Substitutions in a minibinder against a DUF2147 domain-containing protein

The surface this binder covers is made mostly of beta strands and their adjoining loops, with lysine and arginine side chains scattered among hydrophobic ones. It belongs to a DUF2147 domain-containing protein from Chitinophagaceae, and the binder is a 63-residue minibinder. All structures and binding outcomes here are computed predictions, with no measurements behind them.

Target sequence: MHHMKILSLVLALLFTNLLHAQVSPNQIVGKWMKMPKEDLIIEVYSNGAGYSGKIEWSKDSTKQKGYVIIENLQFDDESDTWENGKIRDPKSGSQYKAAAKLKSDGTLEVLGYKGIKMIGSKRSFRRVK

Starting binder sequence: SEEARRQAEELLAIVNLWDPGDPDAEVFAPDGGPFGSEPEPEYAEVFRLYRELLEEQRRRAAQ

Modelled complex:
Amino acid sequence: MHHMKILSLVLALLFTNLLHAQVSPNQIVGKWMKMPKEDLIIEVYSNGAGYSGKIEWSKDSTKQKGYVIIENLQFDDESDTWENGKIRDPKSGSQYKAAAKLKSDGTLEVLGYKGIKMIGSKRSFRRVK
Amino acid sequence: SEEARRQAEELLAIVNLWDPGDPDAEVFAPDGGPFGSEPEPEYAEVFRLYRELLEEQRRRAAQ
Repeated sequence: MHHMKILSLVLALLFTNLLHAQVSPNQIVGKWMKMPKEDLIIEVYSNGAGYSGKIEWSKDSTKQKGYVIIENLQFDDESDTWENGKIRDPKSGSQYKAAAKLKSDGTLEVLGYKGIKMIGSKRSFRRVK
Repeated sequence: SEEARRQAEELLAIVNLWDPGDPDAEVFAPDGGPFGSEPEPEYAEVFRLYRELLEEQRRRAAQ
């Protein structure tokens, strides 16, 4: 009795952990609202080889709908992250390396950085339904 | 140092990409300091300079 209940609990914990840790590459696809200001929506889409993001809407008229601001993120199944992308600044044209991580609370963290050292900044997005 | 200032300017440019002058922007450093460790001395100077540049930008925007 005790051993069967303990085994069942262990199996349930293992199963729960597998479900909680499972991240599908296509989960990044969709419309994402920049937090906390909610002044920018990016639509992330698959182009077959990777994932890119275009501006869907912005309060800032200089950020035009259709501009591809994030390019070619590649899913890495060892880390459950999207890596090796680029962010292009619509105002200056400057480019930065990009990565993204989907948090368990459903927010998308987008990292922008430059150089080999990962000195940079994070920005959180929530999914737009 | 000159390198630390250049890195601080790049960091501010990345922050400004999303939200110009955002005092609450989340910034990070390499493995030596991202999660509660004090940054290596080189990165401490970068973050100090970054904050100085950010405050100057905010001061100019408020005028």

At the start, the binder's first helix lays Leu11, Ile14, Leu17 and Trp18 against the target. In the following loop, Asp19, Asp22 and Glu26 form salt bridges with basic target residues, while Phe28, on a strand, pairs its backbone with target Gly120. Each trial modifies the reference, the best design so far, and is compared with it. The starting design is the first reference.

Trial 1 makes D19N/E42L, and predicted affinity falls steeply. In the reference, binder Asp19 forms salt bridges with target Lys34, Lys37 and Arg123, and binder Glu42, on the second helix, forms one with target Lys117. The variant cannot be placed reliably on the target. Removing both charges is a plausible cause, though their separate costs are unknown.

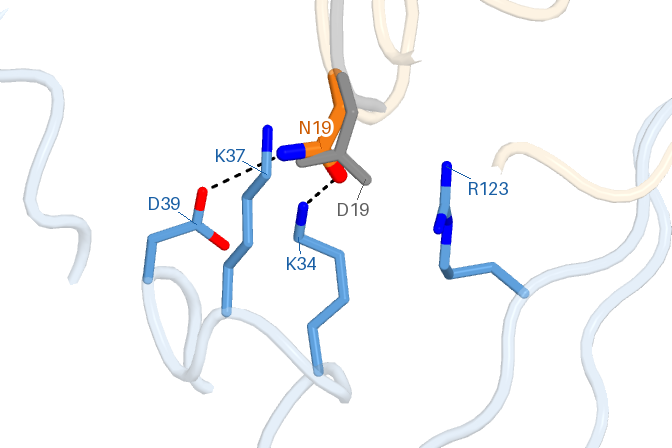
D19N beside target Lys34, Lys37, Asp39 and Arg123, with the old side chain gray, the new one orange and target residues blue. Each close-up shows one of several predicted models, with close polar atoms joined by dashes; the text counts only contacts that most of the models share.

Trial 2, L17I/D19P, gives a poorer predicted binder. Binder Ile17 keeps the leucine's contact with target Asp89 and adds target Ile69, Ile87 and Tyr96. Proline at 19, however, only grazes the target and cannot form the aspartate's salt bridges. The extra packing apparently fails to cover that loss, even with a new bridge from binder Asp22 to target Lys34.

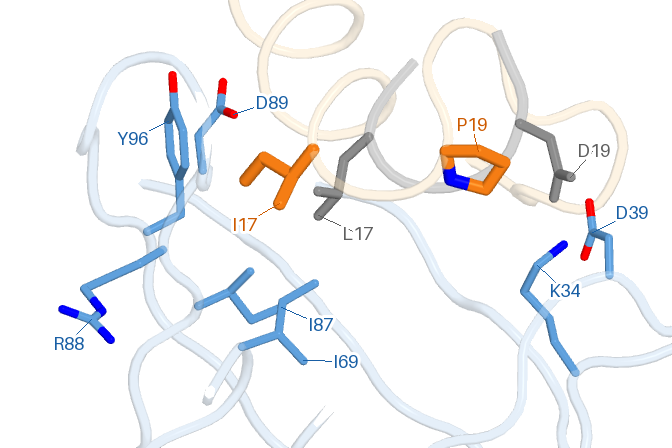
L17I and D19P with target residues including Lys34, Ile69, Ile87, Asp89 and Tyr96.

With D22N/E26H in trial 3, computed binding goes down. These loop substitutions remove the acids that pair with target Arg123 and Lys122, respectively. Weaker attraction to the basic strand is a reasonable inference, but the modelled complex is too uncertain to show new contacts.

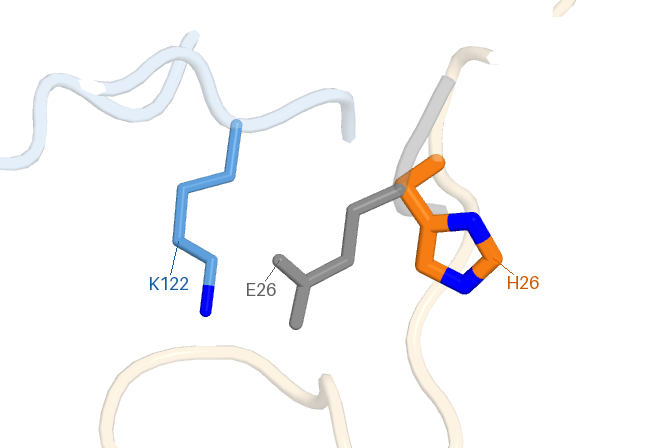
E26H next to target Lys122.

Trial 4 introduces D19G/D22E, which is expected to reduce affinity greatly. Glycine offers no side chain to the target's Lys34, Lys37 and Arg123 and may loosen the loop, while glutamate keeps the charge at 22 on a longer arm. No dependable pose emerges. All three variants lacking binder Asp19 fare worse, suggesting that it matters, although each carries a second substitution.

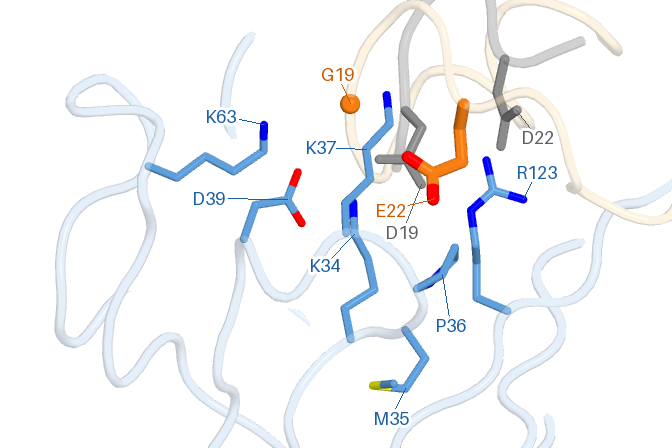
D19G and D22E with target residues including Lys34, Lys37, Asp39 and Arg123.

In trial 5, the predicted effect of L17H/F28S/P30M is negative. In the reference, binder Leu17 touches target Asp89, binder Phe28 rests on target Leu111 and Gly120 through Lys122, and binder Pro30 hardly reaches the target. Two hydrophobic side chains become more polar, but without a trustworthy placement the loss cannot be traced to any one change.

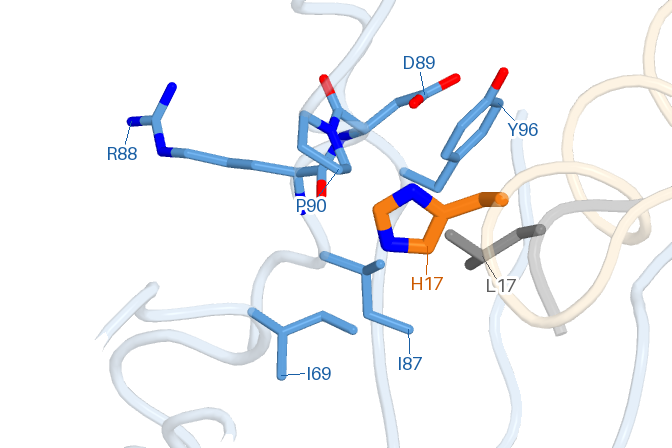
L17H near target Ile69, Ile87, Asp89 and Tyr96.

Trial 6 is the single substitution E26Y, and predicted affinity falls. Tyrosine removes a possible repulsion from target Glu109, but also the charge that pairs with target Lys122. The attraction may be worth more, though where the ring settles is unresolved.

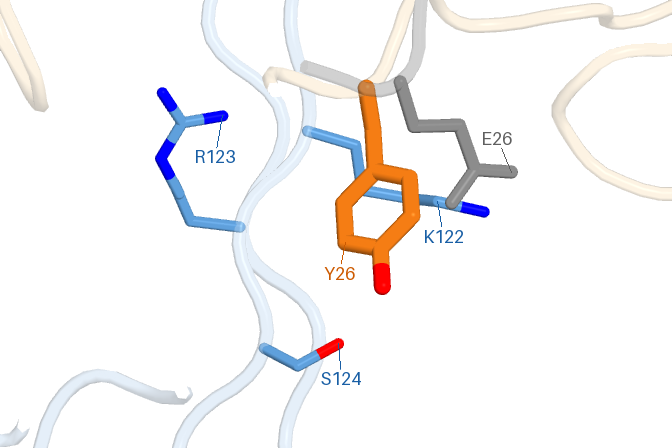
E26Y alongside target Lys122, Arg123 and Ser124.

E26F, in trial 7, also lowers computed binding. Binder Phe26 retains the backbone hydrogen bonds to target Ser121 and Lys122 and still lies against that lysine, but the salt bridge is gone. Elsewhere, binder Trp18 loses target Lys34, and binder Glu42 loses its bridge to target Lys117. With trial 6, this suggests that an acid suits position 26 better than an aromatic ring. The starting design remains the reference.

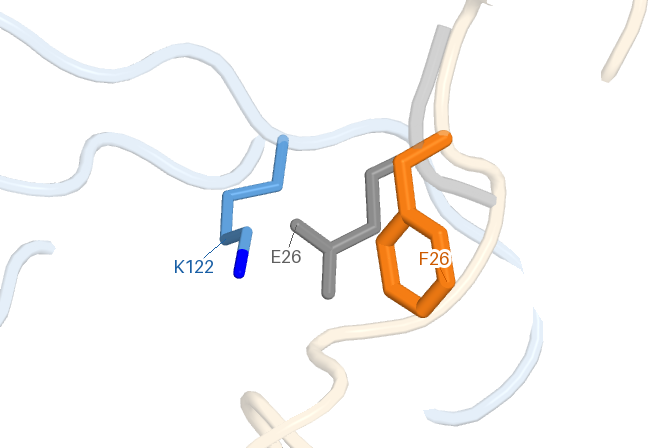
E26F beside target Lys122.

Trial 8 makes P30S, and predicted affinity rises sharply. The proline in the binder's strand only brushes target Lys117 and Met118, whereas serine forms backbone-to-backbone hydrogen bonds with both. Proline lacks an amide hydrogen and restricts backbone geometry, so the benefit probably comes from letting the strand pair more fully. Binder Asp31 also gains a salt bridge to target Lys117, and binder Phe35 reaches target Glu83. This design becomes the reference.

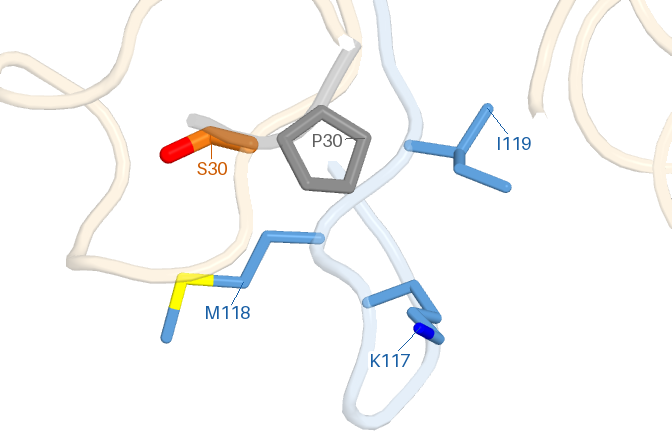
P30S with target Lys117, Met118 and Ile119.

Trial 9, D31E/Y43V, yields a better predicted binder. Binder Asp31 gives up its bridge to target Lys117, and binder Tyr43 its packing against target Lys117 and Ile119, with neither replacement holding a steady contact. Binder Glu10 now lies against target Lys114 and binder Val46 against target Ile119, but other packing is lost, so the contacts do not clearly explain the gain. Both substitutions join P30S in the reference.

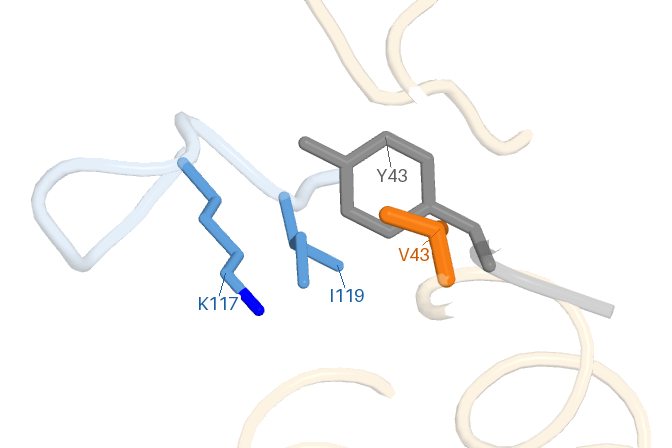
Y43V near target Lys117 and Ile119.

In trial 10, W18Q sends computed binding far down. The binder's tryptophan sits among target Lys34, Leu40, Ile42, Ile69, Ile87, Arg123 and Phe125. Glutamine keeps only Ile69 of these, adding a backbone hydrogen bond to target Lys63. Binder Asp19 and Asp22 also lose their bridges to target Lys37 and Arg123, respectively. The large ring seems both to fill a mostly hydrophobic pocket and to steady the acidic loop.

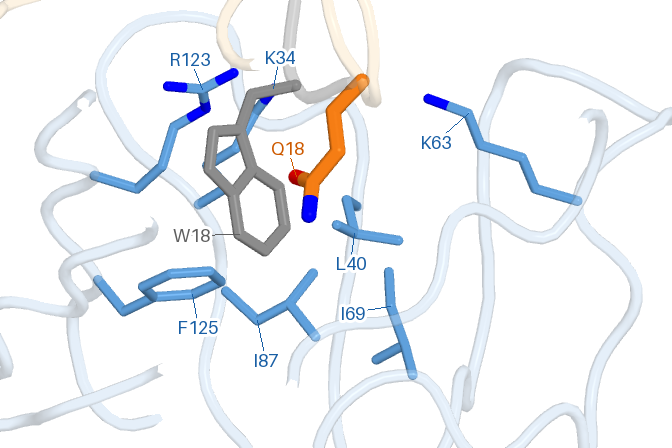
W18Q among target Lys34, Leu40, Lys63, Ile69, Ile87, Arg123 and Phe125.

Trial 11 combines E10L/L11I/P34K, with a strongly negative predicted effect. Binder Leu10 touches target Tyr96 and Lys114 but cannot form the glutamate's salt bridge to that lysine. Binder Ile11 keeps target Ile119 and loses Gly120. At loop position 34, proline rests on target Glu83, Ala99 and Tyr113, while lysine finds no lasting partner. Any of these losses could contribute.

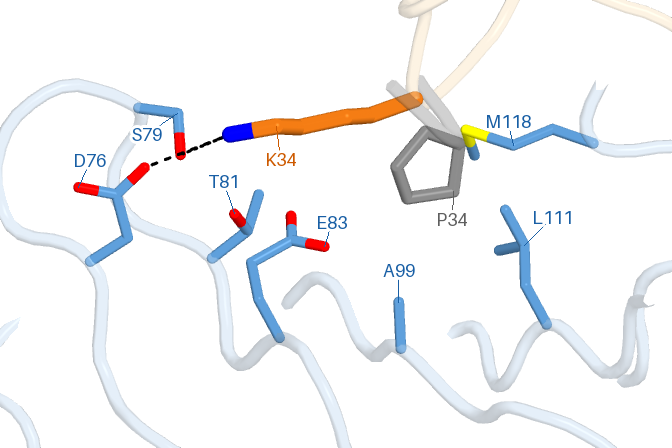
P34K with target residues including Thr81, Glu83, Ala99 and Met118.

P34D/V46L/L54R, in trial 12, makes a much poorer predicted binder. Aspartate at 34 loses the proline's packing, and neighbouring binder Phe35 leaves target Thr81 and Ala99. On the binder's second helix, Leu46 meets target Ile119 more lightly than valine does, and position 54 has no stable contact before or after. Trials 11 and 12 hint that the rigid proline holds its loop against the target, though neither isolates it.

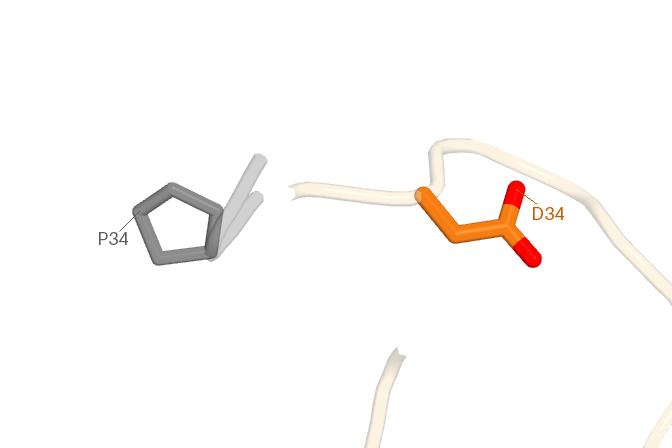
P34D, with the old binder laid onto the new pose and no target residue near enough to draw.

Trial 13 makes Q7E, and predicted affinity is essentially unchanged. The glutamine on the first helix skims target Ile119; glutamate lies against target Ile119 and Lys117 and forms a salt bridge with the latter. The cost of pulling charged groups away from water may offset the new attraction. The substitution is not carried forward.

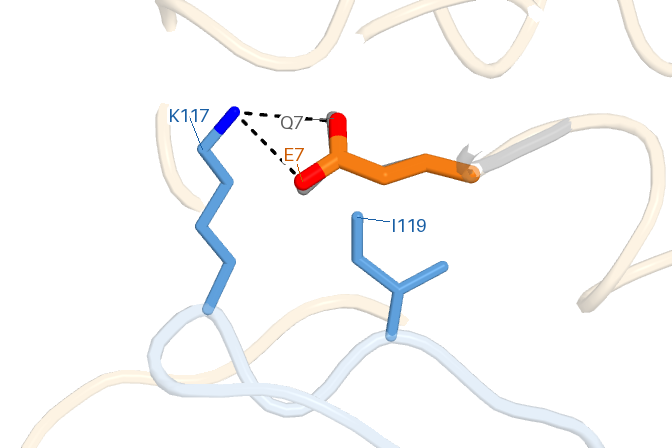
Q7E beside target Lys117 and Ile119.

In trial 14, L11H is expected to reduce affinity severely. The binder's leucine lies on target Ile119 and Gly120, next to where the backbones pair. Histidine is flatter and more polar, and probably fits this nonpolar contact badly, although its position cannot be modelled with confidence.

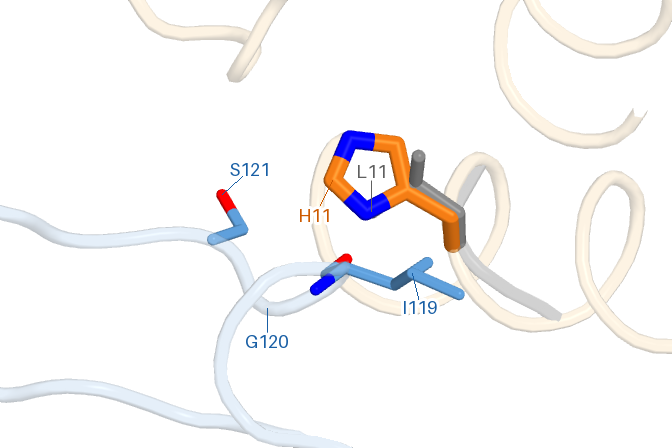
L11H with target Ile119, Gly120 and Ser121.

Trial 15 brings E10H/F47M, and computed binding drops. Binder His10 still touches target Lys114 but lacks the salt bridge, while either residue at binder position 47 only grazes target Ile119. Binder Ser30 also loses its backbone bond to target Lys117. As in trial 11, the charge at position 10 may matter, but it does not change alone.

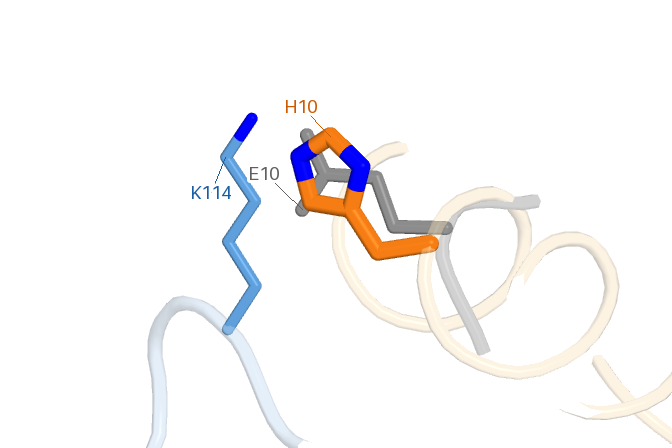
E10H next to target Lys114.

With Q7W/A13V in trial 16, predicted affinity falls a long way. Both first-helix positions gain contact: binder Trp7 with target Lys114, Gly115 and Ile119, and binder Val13 with target Tyr96. Meanwhile, binder Ile14 loses target Gly112, and binder Trp18 loses its packing and hydrogen bond with target Lys34. The added bulk may disturb how the helix sits.

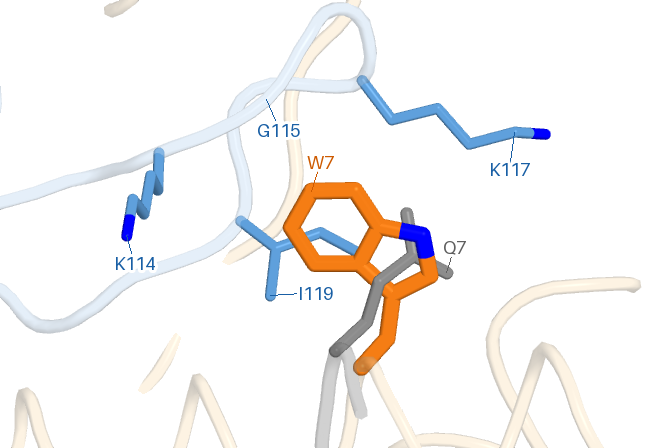
Q7W near target Lys114, Gly115, Lys117 and Ile119.

Trial 17, G21L/F28S/E40R, is expected to enhance affinity. Binder Ser28 keeps the backbone bond to target Gly120 but gives up the phenylalanine's packing, including that on target Leu111 and Tyr113. Binder Ile14 now reaches target Ser121, and binder Trp18 trades packing on target Lys34 and Leu40 for Val110 and a hydrogen bond to the Ser121 backbone. Binder loop positions 21 and 40 have no persistent contact before or after. A smaller residue at 28 may let the helix resettle, but F28S is also part of the poorer variant in trial 5, so it cannot take the credit alone. All three substitutions enter the reference.

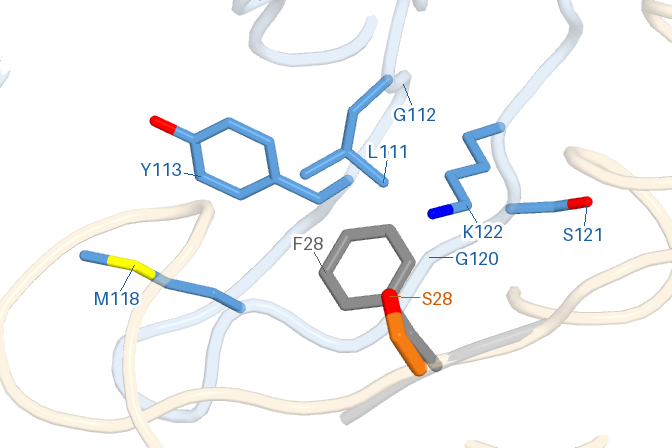
F28S with target residues including Leu111, Tyr113, Gly120, Ser121 and Lys122.

Trial 18 makes L17G/F35D/F47Y, and computed binding goes down steeply. Glycine at 17 gives up the leucine's packing against target Ile87 and Asp89 and may weaken the helix. Binder Phe35 covers target Thr81, Ala99, Ala100, Lys101 and Leu111, whereas aspartate holds none of them. Binder Tyr47 gains a hydrogen bond to the backbone of target Met118 and contact with Ile119, but the binder shifts as a whole. Lost hydrophobic packing likely outweighs those gains, and the reference stands.

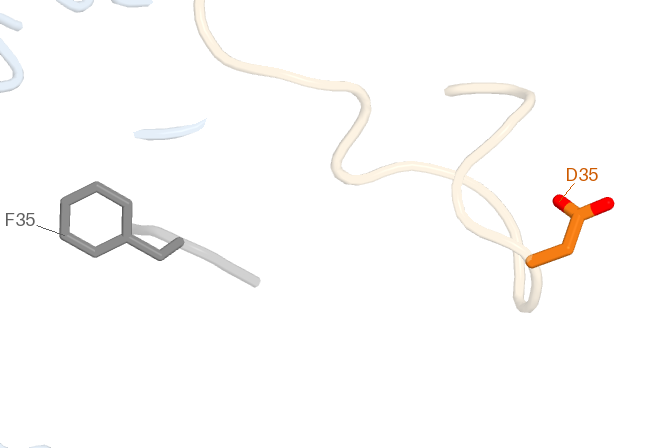
F35D, with the old binder overlaid on the new pose and no target residue within drawing range.

The best design overall comes from trial 17 and carries G21L/F28S/P30S/D31E/E40R/Y43V. It is a far better predicted binder than the start, and its interface is modelled with confidence.

Final binder sequence: SEEARRQAEELLAIVNLWDPLDPDAEVSASEGGPFGSEPRPEVAEVFRLYRELLEEQRRRAAQ

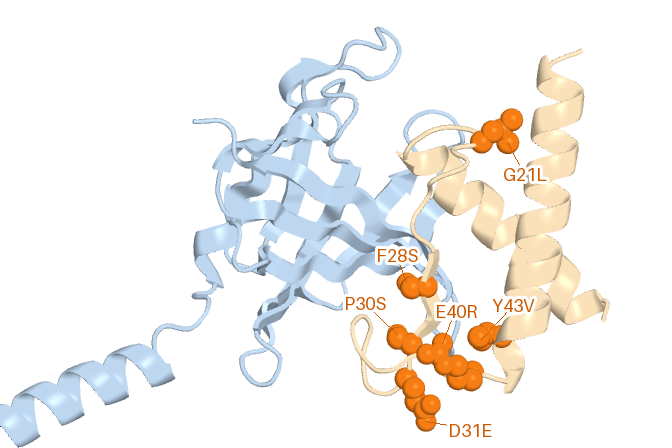
The whole final complex, with the target pale blue, the binder pale orange and side chains that differ from the start as orange spheres.

For this target, the predictions favor a hydrophobic helix face built from binder Leu11, Ile14, Leu17 and Trp18. The evidence is most direct for Trp18 and Leu11, where single polar replacements are very costly. Around that face they favor acids near the target's basic residues: binder Asp19 and Asp22 by the target's Lys34, Lys37 and Arg123 cluster, and binder Glu10, Glu26 and Glu42 by target Lys114, Lys122 and Lys117, respectively. Of these acids only Glu26 is tested alone, and in the final model it touches its lysine without a salt bridge.

The predictions also favor a binder strand free to pair with the backbone of target Lys117 and Gly120, with serine sufficient at 28 and much preferred to proline at 30. Binder Pro34 and Phe35 supply nonpolar cover around target Ala99, and in the final model binder Val43 and Val46 both rest on target Ile119. The changes to avoid are polar residues at 11 or 18, aromatic rings at 26 and proline at 30. Combined substitutions also argue against removing Asp19, placing charges at 34 or 35, and enlarging 7 and 13 together, even though the larger side chains touch more of the target.